# Fitting a minibinder to a sigma factor

A tyrosine sits on one of the target's helices, offering a binder both an aromatic ring to lean on and a hydroxyl to hydrogen-bond with. Hydrophobic and positively charged side chains share the site. The target is a sigma-70 family RNA polymerase sigma factor from Flavobacteriales, and the binder is an 88-residue miniprotein.

Target sequence: MTSRVEKLFKDNYTFLCLVSFAIVKDRDVAKDIVQDFFVSFWNKRESISITTSFASYARKSVKNLSLLYLEKEKKEKRVRNDLDSDNFSTQPASEKSSKNNKLYDLLNQMPDKRKEIFISFVVDGKSYSEIAESKGVSKNTVKTQMKRAYAFLRSHKKEDFI

Starting binder: GEEEREELLEEVSSYRGEMMMAKFRLIIEYPSLTEDELAKIFEELNAMRDELLEEIAEAEDPEDLKRARERFQRLKDRVAYLVSPENQ

None of these binders has been made or tested; structures and binding outcomes alike are predictions.

At the start, the binder's first helix lays M20, F24, I27 and I28 against largely hydrophobic target residues. A loop hydrogen-bonds to target R154, and the second helix covers target F121, Y128 and that tyrosine, Y150. Each variant is built from the best design so far, called the reference, and compared with it.

## S14T

True or false: S14T would outperform the starting design in binding the target.

Result: True, by a wide predicted margin. Neither serine nor threonine at this first-helix position keeps a steady hold on the target. The binder shifts, bringing its E35 and D36 to target K143, the latter through a salt bridge, while its M20 leaves target F15. The new charge pairing may help, though the contacts don't explain how an extra methyl group brings it about. S14T becomes the reference.

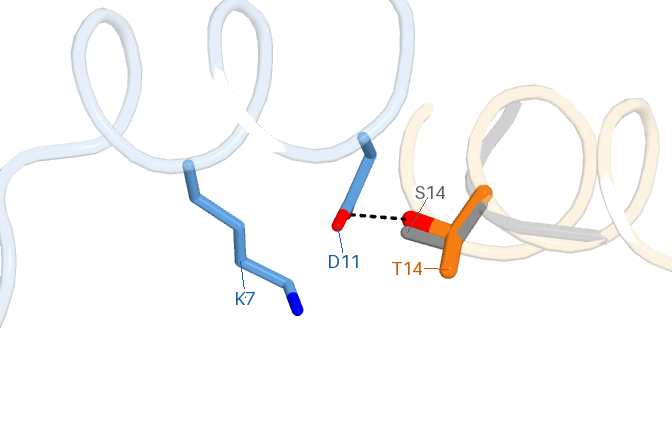
S14T near target K7 and D11, with the old binder laid onto the new pose (old side chain gray, new orange, target residues blue). These views use one predicted model apiece and draw its polar contacts as dashes; some don't hold up in repeat predictions, and the text doesn't count them.

## E35Y

After E35Y, does the binder hold the target more or less avidly?

Result: Far less avidly, the prediction says. On the second helix, binder E35 hydrogen-bonds to target Y128 and rests against Y128, K143, K147 and Y150. Tyrosine keeps the last two but trades the others for target A151 and R154, and binder D36 switches its salt bridge to K147. A bulky, neutral ring probably suits this lysine-lined spot less than a carboxylate does. E35 stays.

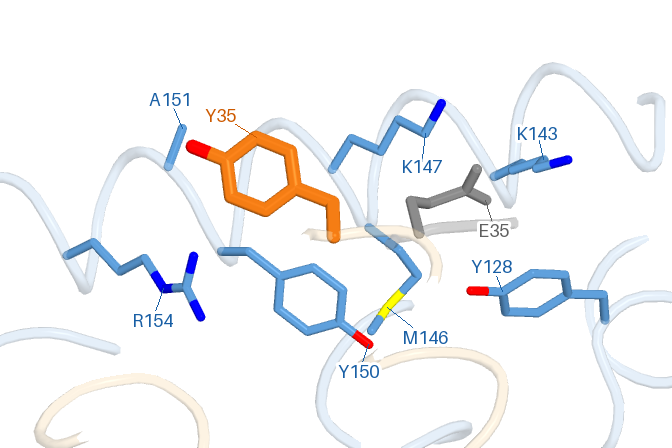
E35Y among target Y128, K143, K147, Y150, A151 and R154.

## E6Y

Might E6Y be expected to bind more poorly?

Result: No; predicted binding is similar. This first-helix position has no lasting target contact with either side chain. As the pose shifts, binder M20 regains target F15 and binder E35 loses its packing against target Y128. The mutation is not kept.

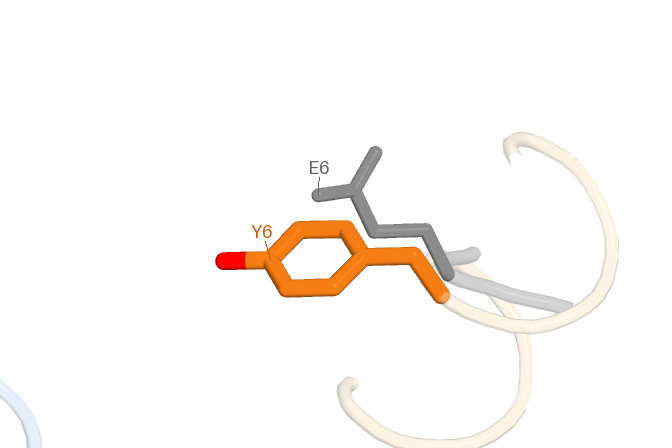
E6Y, with the old binder laid onto the new pose and no target residue near enough to draw.

## E35I

Assuming E35I were built, would it beat the reference?

Result: Probably not; it is predicted to fall far short. No reliable bound arrangement emerges, so the new contacts are unknown. Isoleucine can neither hydrogen-bond to target Y128 through its side chain nor complement the nearby lysines, a plausible reason for the loss.

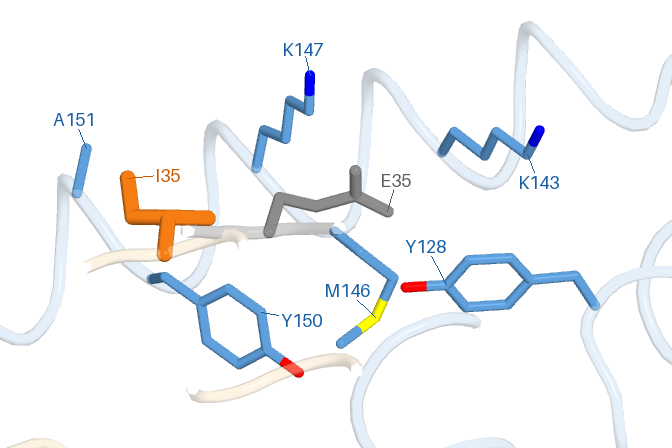
E35I with target Y128, K143, K147 and Y150.

## K23W and E35I

Would K23W with E35I bind more weakly than the reference, or more strongly?

Result: Much more weakly, by prediction. On the first helix, binder K23 touches target V122 and hydrogen-bonds to its backbone; tryptophan lies against target F121 instead. Binder I35 meets target K147, Y150 and A151 but misses Y128 and K143. Since E35I fares badly alone, the effect of K23W is unclear. Neither is kept.

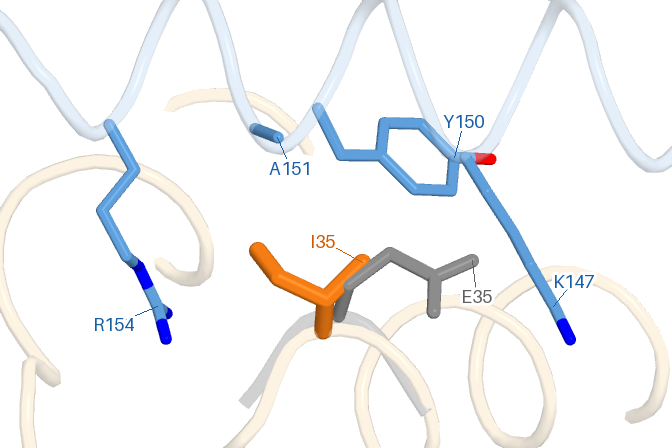
E35I with target K147, Y150, A151 and R154, the old binder laid onto the new pose.

## L38T

Is the L38T variant a stronger binder?

Result: No, it is modelled as weaker. Binder L38, on the second helix, leans on target Y150. Threonine keeps that contact and adds a hydrogen bond, while the shifted binder gains contacts with target S53 and F54 and loses those of its E35 with K143 and its N46 with G125. Leucine's larger nonpolar surface may be worth more than the new bonds, and it stays.

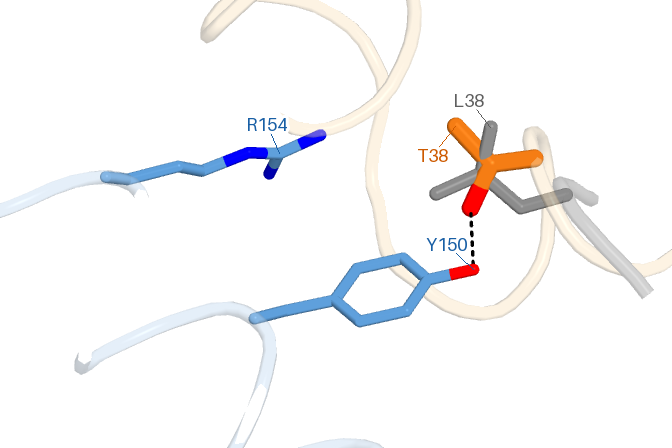
L38T beside target Y150 and R154.

## L33I and R49F

True or false: L33I with R49F would outperform the reference.

Result: False; it is predicted to underperform badly. In the reference, the binder's loop residue L33 makes a backbone hydrogen bond to target R154, and its second-helix R49 only grazes target D124 and G125. The variant cannot be placed with confidence, so contacts cannot assign blame. Both mutations are dropped.

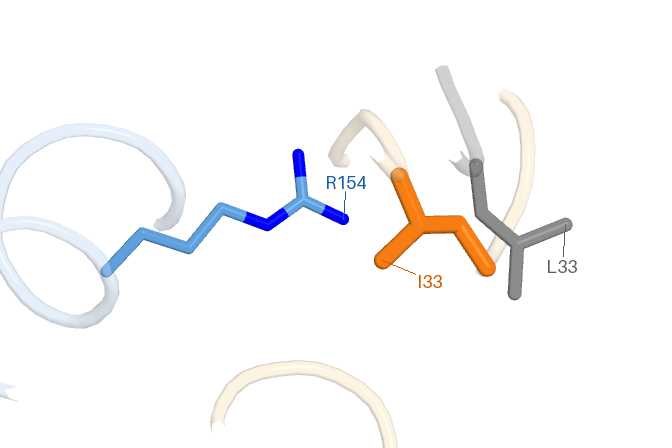
L33I near target R154, with the variant laid onto the earlier design's pose.

## Y30N and A39L

After Y30N and A39L, is binding more or less avid?

Result: More avid, according to the prediction. In the binder's loop, N30 preserves the backbone hydrogen bond that Y30 makes to target R154. On the second helix, A39 reaches only target Y128, whereas leucine spans Y128 and F121. Binder E35 also gains a salt bridge with target K143 and binder R25 meets target I162, though binder N46 leaves G125. Fuller packing against two aromatic rings is an attractive explanation, but neither mutation is tried alone. Both enter the reference.

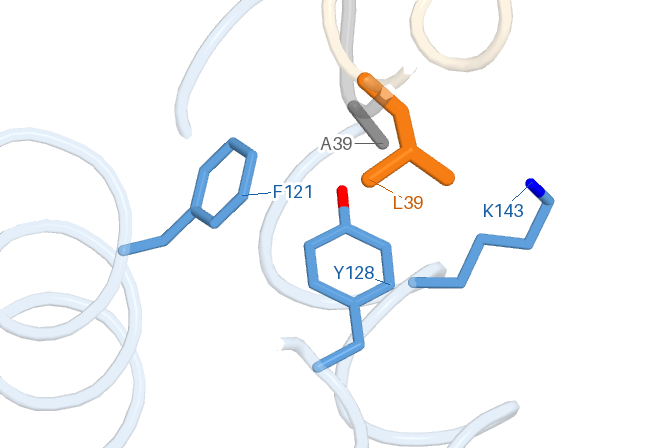
A39L with target F121, Y128 and K143.

## G17M and I27V

Might G17M with I27V be expected to bind more poorly?

Result: Yes, far poorer binding is expected. On the binder's first helix, G17 just brushes target F15, while I27 nestles against target F118 and Y150 and makes a backbone hydrogen bond to R154. Methionine might crowd the interface, or valine leave a gap, but without a trustworthy pose these are guesses. The reference stands.

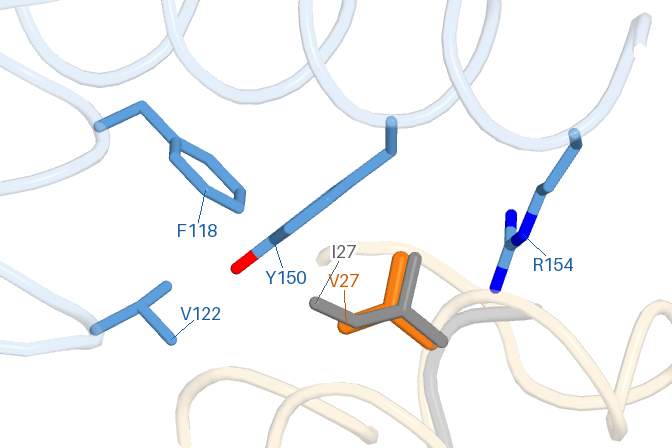
I27V with target F118, V122, Y150 and R154, the variant laid onto the earlier design's pose.

## E35Q

If E35Q were built, would it beat the reference?

Result: Probably not; its computed binding falls far short. Glutamine still touches target K143, K147 and Y150 and hydrogen-bonds to the K143 backbone, but the salt bridge and the contacts with Y128 disappear. Because its shape is so close to glutamate's, this points to the charged carboxylate, which tyrosine and isoleucine also lack. E35 stays.

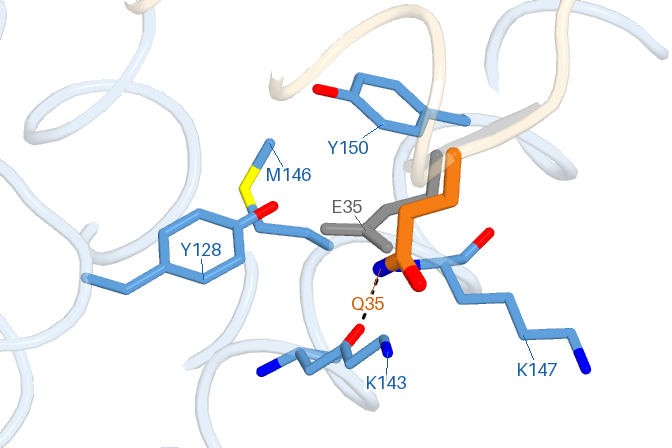
E35Q among target Y128, K143, M146, K147 and Y150.

## K40E

Would K40E bind more weakly than the reference, or more strongly?

Result: Far more weakly, as modelled. Neither residue at this second-helix position steadily touches the target. Yet binder E35 loses its hold on target Y128 and its packing against K143, even as binder D36 and L39 gain contacts with target K147. Reversing a charge may disturb E35 indirectly. K40 is retained.

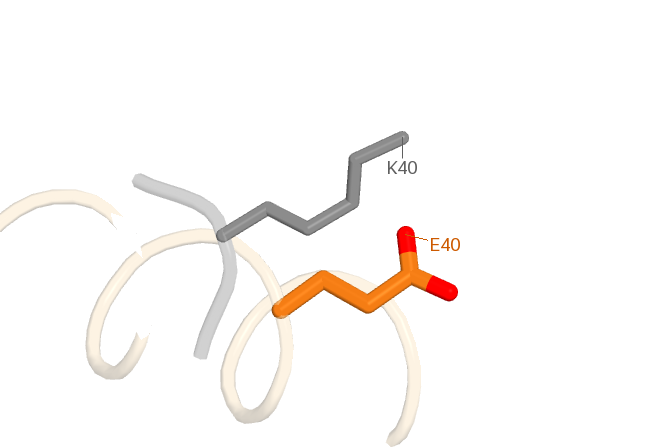
K40E, with no target residue close enough to draw.

## L39Y

Is the L39Y variant a stronger binder?

Result: No, it is predicted to bind about as well. Tyrosine lies against target F121 and Y128 just as leucine does, suggesting that either a ring or a sizeable aliphatic group can cover this patch. The reference keeps leucine.

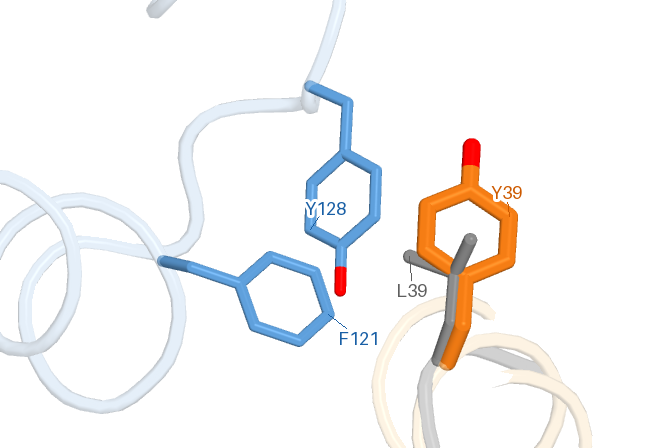
L39Y with target F121 and Y128, the old binder laid onto the new pose.

## F24W

True or false: F24W would outperform the reference.

Result: False; much weaker binding is predicted. Binder F24, on the first helix, fits among target L18, L103 and F118. Tryptophan keeps both leucines but exchanges F118 for V122. The binder shifts, and its E35 loses the hydrogen bond to target Y128. The larger ring may be too big to seat the same way, and F24 stays.

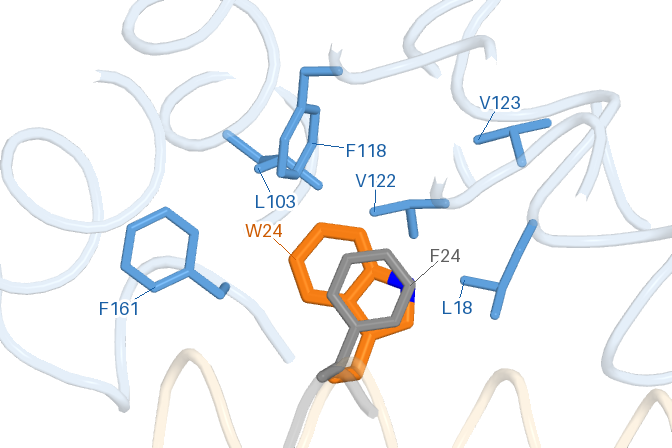
F24W among target L18, L103, F118 and V122.

## E10W and F24W

After E10W and F24W, does the binder hold on more or less avidly?

Result: Far less avidly, the modelling suggests. Binder E10, on the first helix, has no steady partner in the reference, and the variant finds no dependable pose. F24W could account for the loss alone; E10W offers no rescue. Neither is kept.

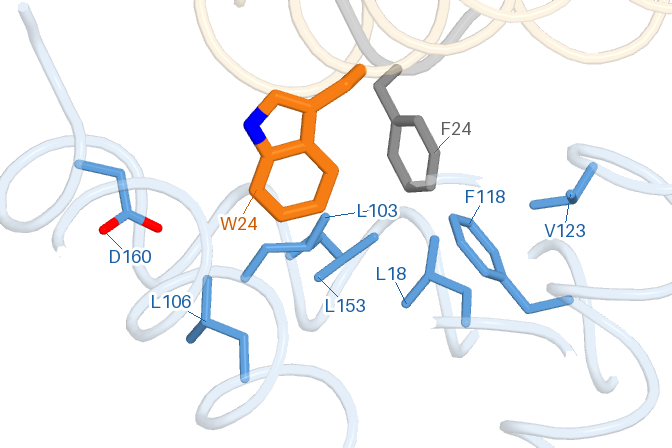
F24W with target L18, L103, L106, F118 and L153.

## T14E

Might T14E be expected to bind more poorly?

Result: No; similar binding is expected. Like threonine, glutamate at this first-helix position makes no persistent target contact. The pose shifts and binder N46 returns to target G125, with no clear benefit. T14 stays.

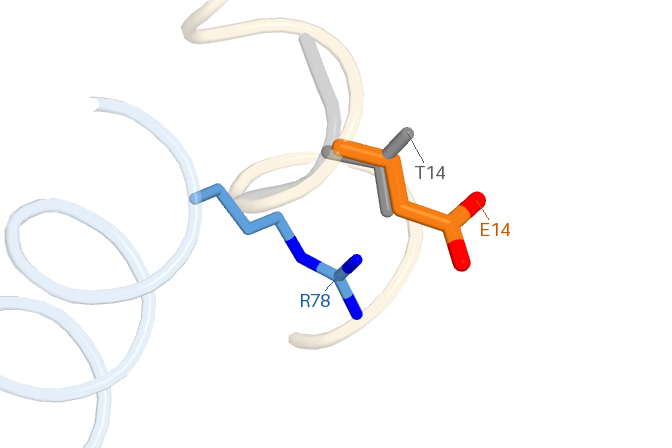
T14E near target R78, with the old binder laid onto the new pose.

## What this target wants from a binder

The best design carries S14T, Y30N and A39L, and is predicted to bind far better than the start, with a confidently modelled interface.

Final binder: GEEEREELLEEVSTYRGEMMMAKFRLIIENPSLTEDELLKIFEELNAMRDELLEEIAEAEDPEDLKRARERFQRLKDRVAYLVSPENQ

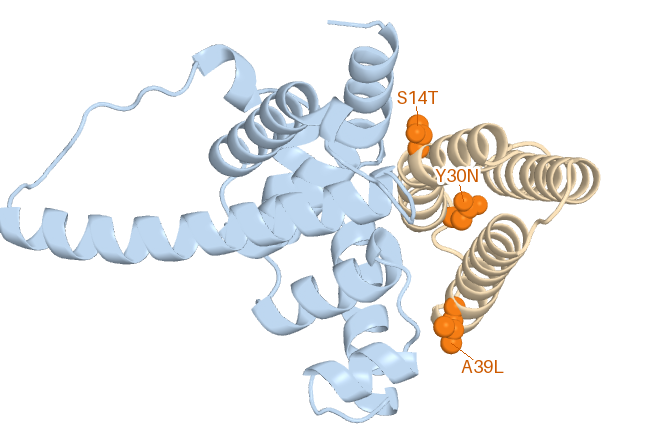
The final complex, with the target pale blue, the binder pale orange and side chains that differ from the start as orange spheres.

The predictions most clearly favor glutamate at binder position 35, where it pairs with target K143 and hydrogen-bonds to Y128. They also favor well-sized hydrophobic groups on the binder: phenylalanine at 24 against target L18, L103 and F118, leucine at 38 against Y150, and leucine or tyrosine at 39 across F121 and Y128. Binder K23, I27, D36 and the loop backbone add contacts, though no variant isolates their worth.

Away from direct contact, the predictions prefer threonine or glutamate to serine at binder position 14, and lysine to glutamate at 40. They argue against neutralizing the binder's E35, enlarging its F24 to tryptophan, or trading its L38 for a small polar residue, even one that adds a hydrogen bond.